# Side-chain swaps in a minibinder against a plasmid stabilization protein

Target, a plasmid stabilization protein from unclassified Bacteroidota: MEIVWSERASQNLHHIYEYIAHDSVYYAERFVSKMVVSIEKQLISFPHTGRFVPELTHTPYHFLKEVIFGNYRILYNPDNLPHKITIIAVVHAKQKIQKLPIEDWVIE

Starting binder, 77 residues: QPRRVRMSPSERRAYRAFRSYRFGGPSAELREVLAARAAGEEIEDDGEEDDEIDEDFYPLFKIAMQFLLSQYLAELQ

Co-folded model of the target and the binder:
């Protein structure tokens, strides 16, 4: 089982790093490293442990799941490809999912 | 405590540039490193003190640099 970070999810991580690094590069590195390690360990062991994204229930993207790290929601597809779990996006918990261009992220 | 990893001179230059963040995109220093890599060249560090990197972050840094290079190349189009 392999974890794949989409281009959008990688952009999200880079943005989070930049935001924190403005105040502390050391803390940014530790936070992003802990996030990635935690997500990958959790999802490799338990691919379906996340909940379905409630905002997407009545959309074509109802199959997406999420896990939480700190104040971030990690949107992923547990069944995108054989033996692969795809991280679709990493978004702050205060962001309104229904206002995001999810269709552009999932086509990957 | 996570172990720290030593980097090559060109990796240290890239890492120093990577850490010079600006909102809205890469800094001038980072763009210089990316431009060199786009041309198939490497810029090496000037031999100052060791810049070690967190063992857990090192693979993420390498992936981030590849991503930034891709974005830089797309901008040239």
């Amino acid at each position: 089982m392999e974890i794949v970070w989409s281009e959008r999810a990688s952009q999200n991580l880079h943005h989070i790093y930049e935001y924190i690094a403005h105040d502390s590069v050391y803390y940014a590195e530790r936070f992003v490293s802990k996030m990635v390690v935690s997500i990958e360990k959790q999802l490799i062991s338990f691919p379906h442990t996340g909940r379905f994204v409630p905002e997407l229930t009545h959309t074509p993207y109802h199959f997406l799941k999420e896990v939480i790290f700190g104040n971030y929601r990690i949107l992923y597809n547990p069944d995108n490809l054989p033996h692969k779990i795809t991280i679709i996006a990493v978004v702050h918990a205060k962001q309104k999912i229904q206002k995001l261009p999810i269709e552009d992220w999932v086509i990957e | 405590q996570p172990r720290r990893v030593r980097m090559s001179p060109s990796e240290r230059r890239a890492y120093r540039a990577f850490r010079s963040y600006r909102f809205g995109g890469p800094s001038a220093e980072l763009r210089e490193v990316l431009a060199a890599r786009a041309a198939g060249e490497e810029i090496e560090d000037d031999g100052e003190e060791d810049d070690e990197i967190d063992e857990d972050f090192y693979p993420l840094f390498k992936i981030a640099m590849q991503f930034l290079l891709s974005q830089y190349l797309a901008e040239l189009q």

The site lies along two helical stretches of the target, one running from E7 through H14 and Y17, the other from V25 through E29 to K41, beside a strand bearing W5. The binder meets it mainly with helices 1 and 3. All structures and outcomes here are computed predictions, untested by experiment. Each mutant is made from, and compared with, the best design so far, called the template.

## F18->A/F57->L

Binder F18, in helix 1, rests against target H14 and Y17, and binder F57, in helix 3, against target Y17 and E29. The mutant's predicted affinity comes out far behind the template's. No reliable pose emerges, so neither swap can be singled out.

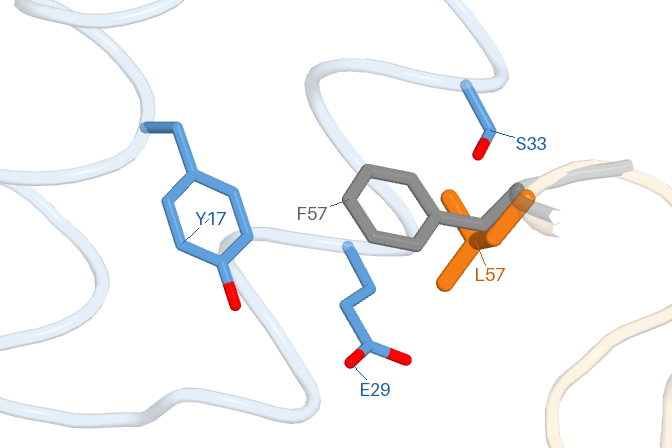
F57->L overlaid on the template's pose, with the old side chain gray, the new one orange, and target Y17, E29 and S33 blue. Dashes in these pictures mark polar contacts in a single prediction; the text counts only contacts that most of the models share.

## F57->Y

This swap adds a hydroxyl to the ring lying against target Y17 and E29. Carrying it, the binder is predicted to attach far less firmly. Its placement becomes uncertain, perhaps because the position has no room for a longer, more polar side chain.

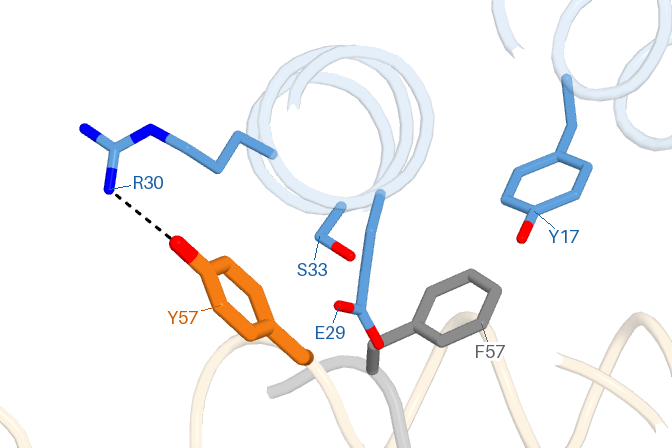
F57->Y beside target Y17, E29, R30 and S33.

## Y15->Q/D54->A

Binder Y15, in helix 1, hydrogen-bonds to target E29, while the binder's strand residue D54 grazes target R30. With these swaps, the binder is expected to bind far less avidly. There is no dependable pose to inspect, though losing the tyrosine's bond is a plausible cause.

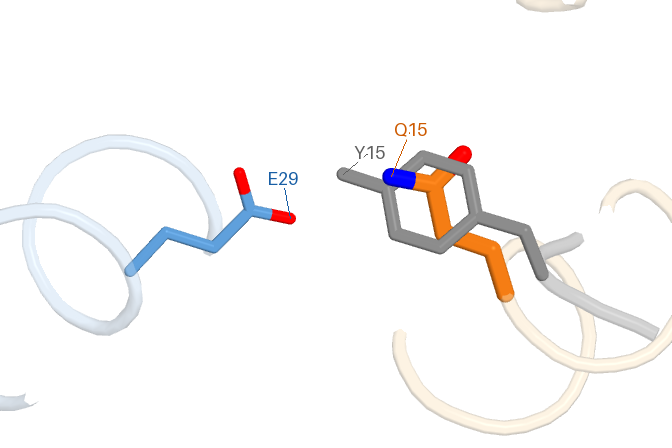
Y15->Q overlaid on the template's pose, near target E29.

## F57->V

A small branched side chain replaces the ring against target Y17 and E29. Predicted affinity comes out far ahead, and this mutant becomes the template. V57 only brushes target E29 and S33, but binder R19 gains a salt bridge to E29 and binder I63 reaches target W5, while some packing elsewhere lapses. Removing bulk probably lets the helices seat better.

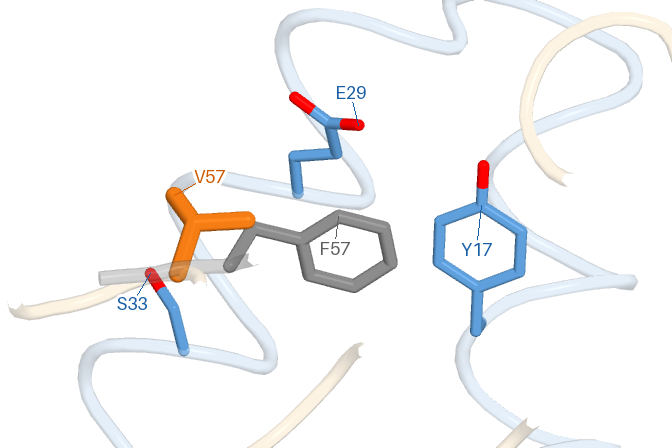
F57->V with target Y17, E29 and S33.

## P59->L/I63->K

In binder helix 3, P59 skims target V36 and E40, and I63 nestles among target W5, S10, L13 and V36. The mutant is modelled as attaching far less firmly. It finds no convincing pose. Burying a charge in that largely nonpolar patch would be costly, although the lysine is not tested alone.

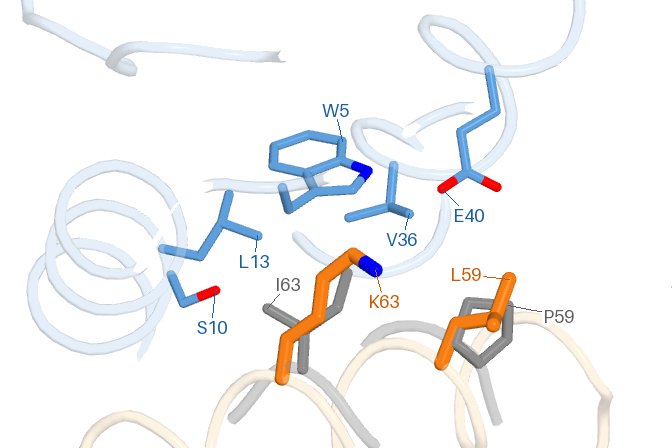
P59->L/I63->K among target W5, S10, L13, V36 and E40.

## D56->Y/P59->R/A64->M

Along binder helix 3, D56 touches target V37, P59 lightly meets target V36 and E40, and A64 hardly reaches target H14. With these swaps, the binder is predicted to bind more avidly, and all are carried forward. Y56 keeps the V37 contact and hydrogen-bonds to target K41, R59 forms a salt bridge with E40, and M64 covers target S10, L13 and H14. Charge pairing and fuller packing seem to outweigh the loss of binder Y21's bond to target E18 and some of binder I63's packing.

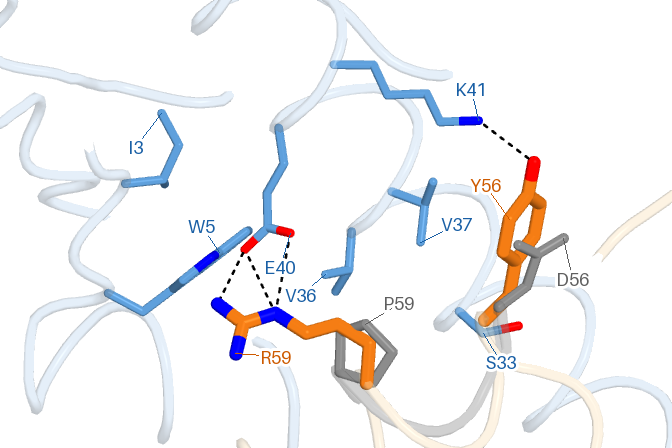
D56->Y/P59->R facing target V36, V37, E40 and K41.

## Y15->S/M64->L/L68->A

Binder Y15 bonds to target E29, M64 covers target S10, L13 and H14, and binder L68 leans on that same histidine. Computed affinity falls behind the template's. S15 and A68 make no lasting contact, and L64 holds L13 and H14 but not S10. The shorter side chains probably leave too much surface uncovered, despite new packing by binder F18 and F61.

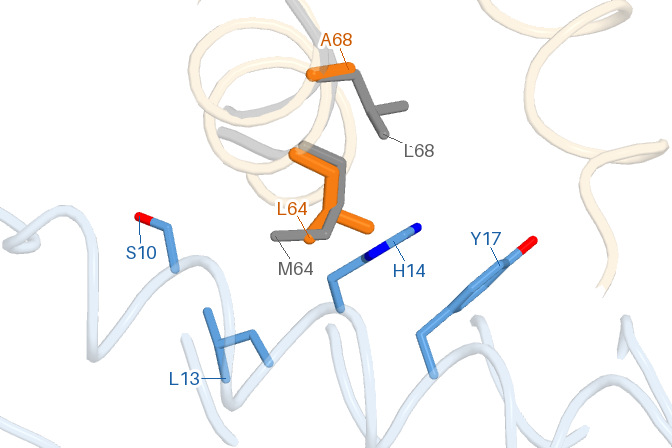
M64->L/L68->A with target S10, L13, H14 and Y17.

## R59->L/F67->Y

Binder R59 pairs with target E40, and F67, further along helix 3, lies across target E7, S10, Q11 and H14. Carrying both swaps, the binder is expected to hold less firmly. L59 settles on target V36, while Y67 keeps the ring's contacts and adds a hydrogen bond to Q11. The missing salt bridge is the likelier cost.

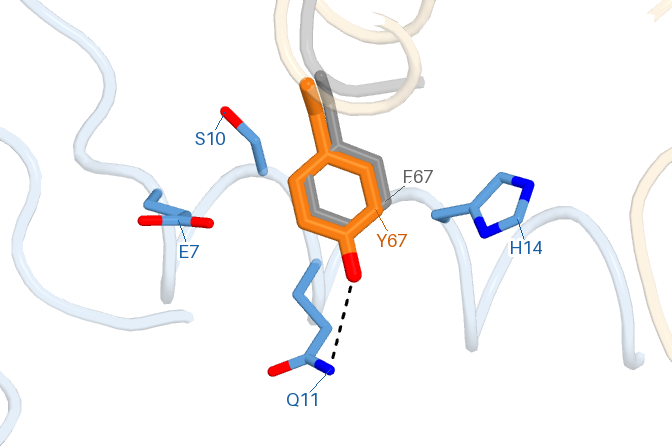
F67->Y against target E7, S10, Q11 and H14.

## Y15->F/Y56->N/F67->A

Binder Y15 and Y56 hydrogen-bond to target E29 and K41 respectively, and F67 spans the target helix from E7 to H14. The prediction is for far less avid binding. Both bonds disappear, N56 retains target V37, and A67 reaches only target S10 and Q11. Polar and packing losses may both contribute.

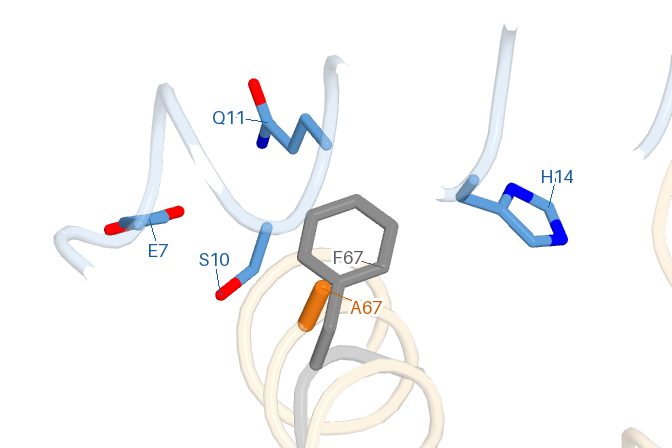
F67->A with target E7, S10, Q11 and H14.

## Y15->F/R19->K/L68->S

Binder Y15 and R19 converge on target E29 from helix 1, and L68 touches target H14. Set against the template, modelled affinity comes out far behind. K19 preserves the salt bridge, but F15 and S68 scarcely meet their partners. A positive charge at binder position 19 thus appears insufficient to offset the other losses.

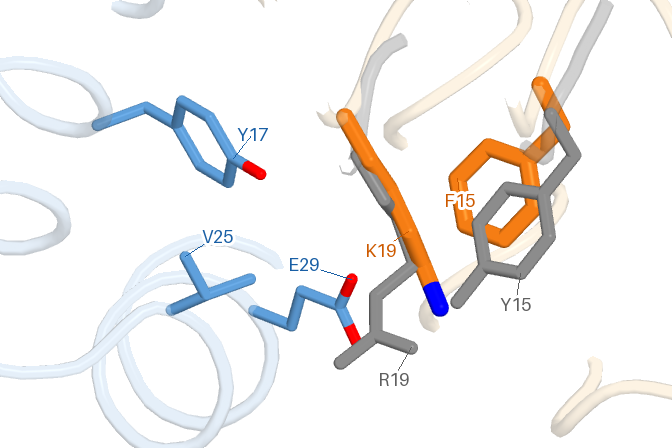
Y15->F/R19->K near target Y17, V25 and E29.

## Y21->S/Q66->R

Neither binder Y21, in a loop, nor Q66, in helix 3, has a steady partner on the target. Carrying these swaps, the binder is predicted to attach more firmly, and it becomes the template. S21 stays clear and R66 just grazes target W5 and S10, so the contacts do not explain the gain.

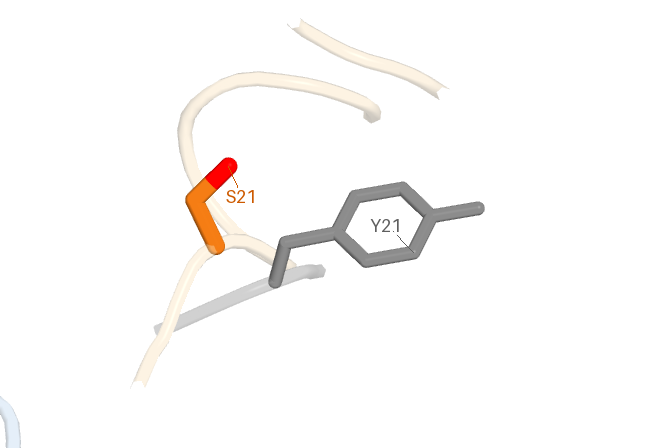
Y21->S, with no target residue near enough to draw.

## G25->A/F67->Y

Binder G25 sits in a loop without stable target contact, while F67 covers target E7, S10, Q11 and H14. With these swaps, the binder is expected to bind much as before. A25 remains unengaged and Y67 covers the same residues, suggesting that this polar surface accommodates a hydroxyl.

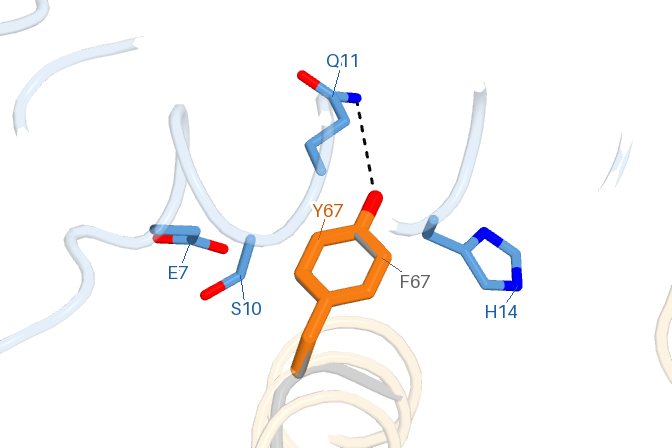
F67->Y beside target E7, S10, Q11 and H14.

## F18->L/D54->S/F67->Y

Binder F18 rests on target Y17, D54 has no regular partner, and F67 spans target E7 to H14. Predicted affinity comes out about even. L18 only brushes target H14 and Y17, S54 stays free, and Y67 hydrogen-bonds to target Q11. The ring at binder position 18 seems dispensable here, though new packing by binder M64 on target Y17 may compensate.

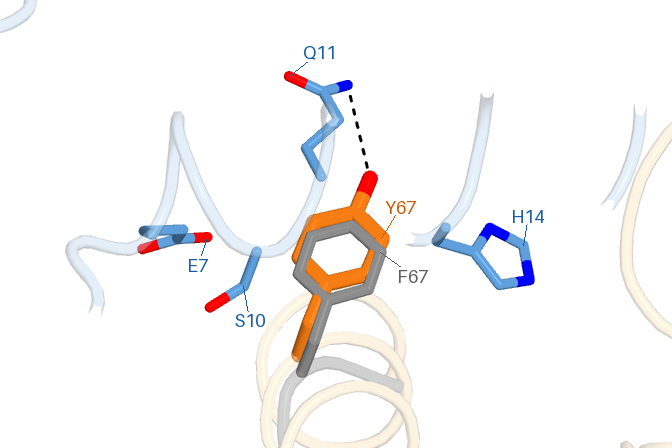
F67->Y facing target E7, S10, Q11 and H14.

## F67->Y/S70->R

In binder helix 3, S70 hydrogen-bonds to target E7, at the edge of the patch under F67. The mutant is modelled as attaching about as firmly as the template. Both new side chains let go of E7, while Y67 keeps target S10, Q11 and H14. The serine's bond apparently contributes little.

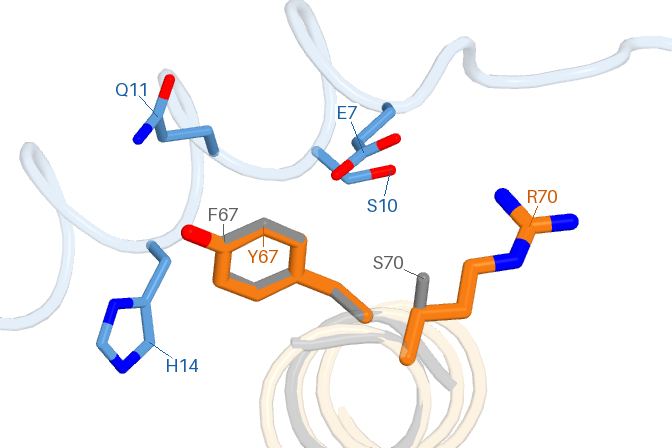
F67->Y/S70->R with target E7, S10, Q11 and H14.

## R19->Y

Binder R19 lies against target E29 and forms a salt bridge with it. With tyrosine there, the binder is predicted to bind far less avidly. Y19 contacts target V25 and hydrogen-bonds to E29, while binder Y15 loses its packing on that glutamate. A neutral hydrogen bond seems a poor substitute for the charge pair.

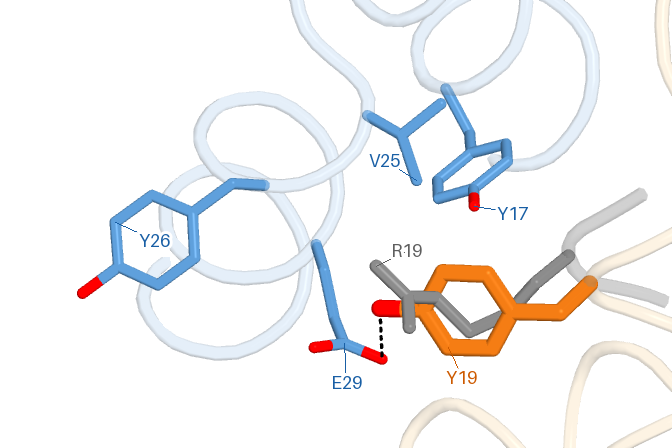
R19->Y among target Y17, V25, Y26 and E29.

## F67->Y/S70->R/A74->R

Binder F67 and S70 both meet target E7, whereas A74, later in helix 3, stands clear. Computed affinity is roughly level with the template's. Y67 keeps the ring's contacts, R70 disengages, and R74 forms a salt bridge with E7. This probably trades one exposed polar interaction for another of similar worth.

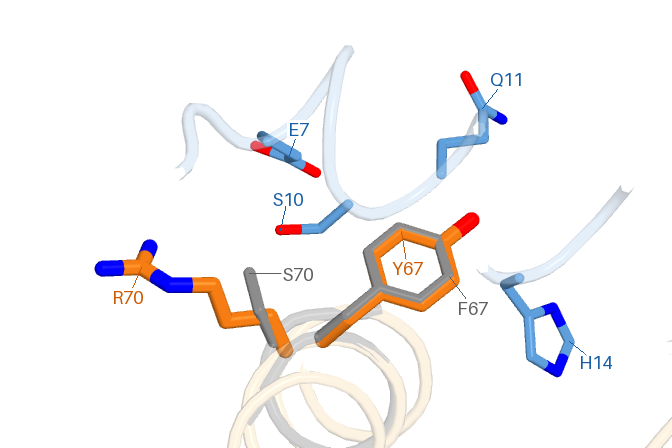
F67->Y/S70->R near target E7, S10, Q11 and H14.

## F18->L/G25->A/S70->R

Binder F18 touches target Y17, G25 lacks a steady partner, and S70 bonds to target E7. Carrying these swaps, the binder is expected to attach with about equal firmness. L18 and R70 make only glancing contacts and A25 none that persists. Binder M64 again reaches target Y17, perhaps cushioning the loss.

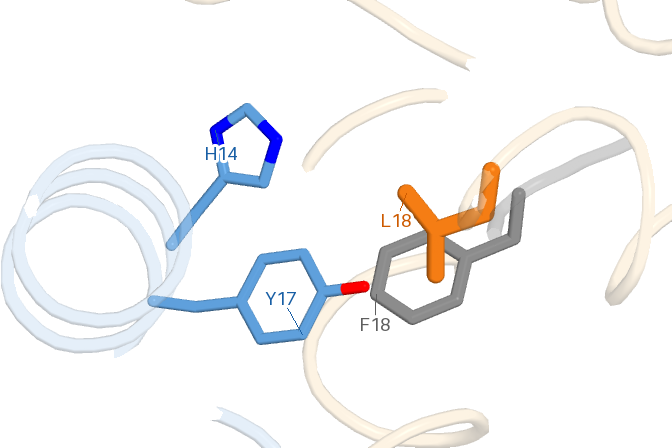
F18->L beside target H14 and Y17.

## F18->R/V57->I/L68->P

Binder F18, V57 and L68 rest on target Y17, E29 and H14 respectively. With these swaps, predicted binding is far less avid. No trustworthy pose results. Proline could disrupt helix 3, isoleucine could crowd position 57, or arginine could be ill suited to position 18, but their effects cannot be separated.

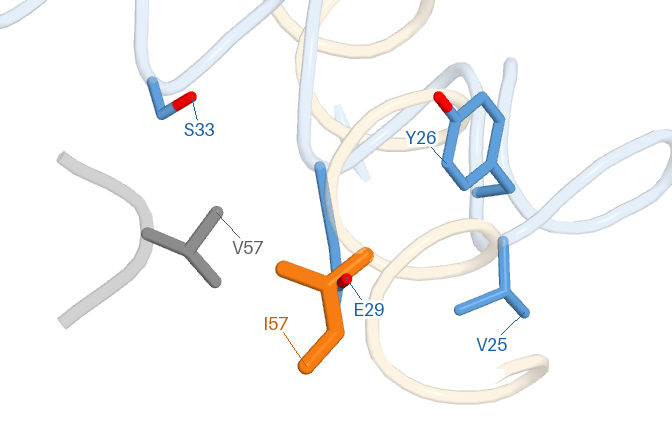
V57->I overlaid on the template's pose, with target V25, Y26, E29 and S33.

## What the target asks of a binder

The best design carries Y21->S/D56->Y/F57->V/P59->R/A64->M/Q66->R. It is predicted to bind far better than the starting binder, through a confidently modelled interface.

Final sequence: QPRRVRMSPSERRAYRAFRSSRFGGPSAELREVLAARAAGEEIEDDGEEDDEIDEYVYRLFKIMMRFLLSQYLAELQ

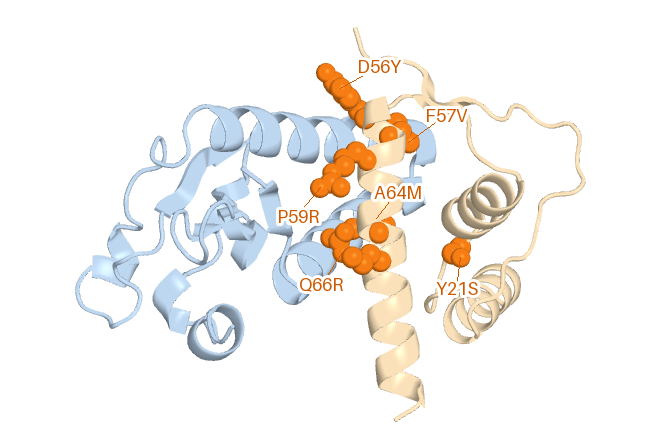
The final complex, with the target pale blue, the binder pale orange, and side chains that differ from the start as orange spheres.

Around target E29, the predictions favor arginine at binder position 19, a hydrogen-bonding tyrosine at 15 and a compact valine at 57. Single swaps support the choices at 19 and 57, while the evidence for Y15 comes from combinations, all of which fare worse.

Along helix 3, they favor nonpolar binder residues L60, I63, M64 and L68 over target V32, W5, V36, L13 and H14. Binder position 67 suits an aromatic ring, either phenylalanine or tyrosine. Binder Y56 and R59 complement target K41 and E40, though their benefit appears only together with M64. Binder position 18 tolerates leucine, and rearranging the contacts with target E7 makes little difference.

The predictions argue against an aromatic ring at binder position 57 and against exchanging the charge at 19 for tyrosine. Less directly, they discourage losing the hydroxyl at 15 or the salt bridge at 59, placing a charge at 63, trimming 67 or 68, and putting proline at 68.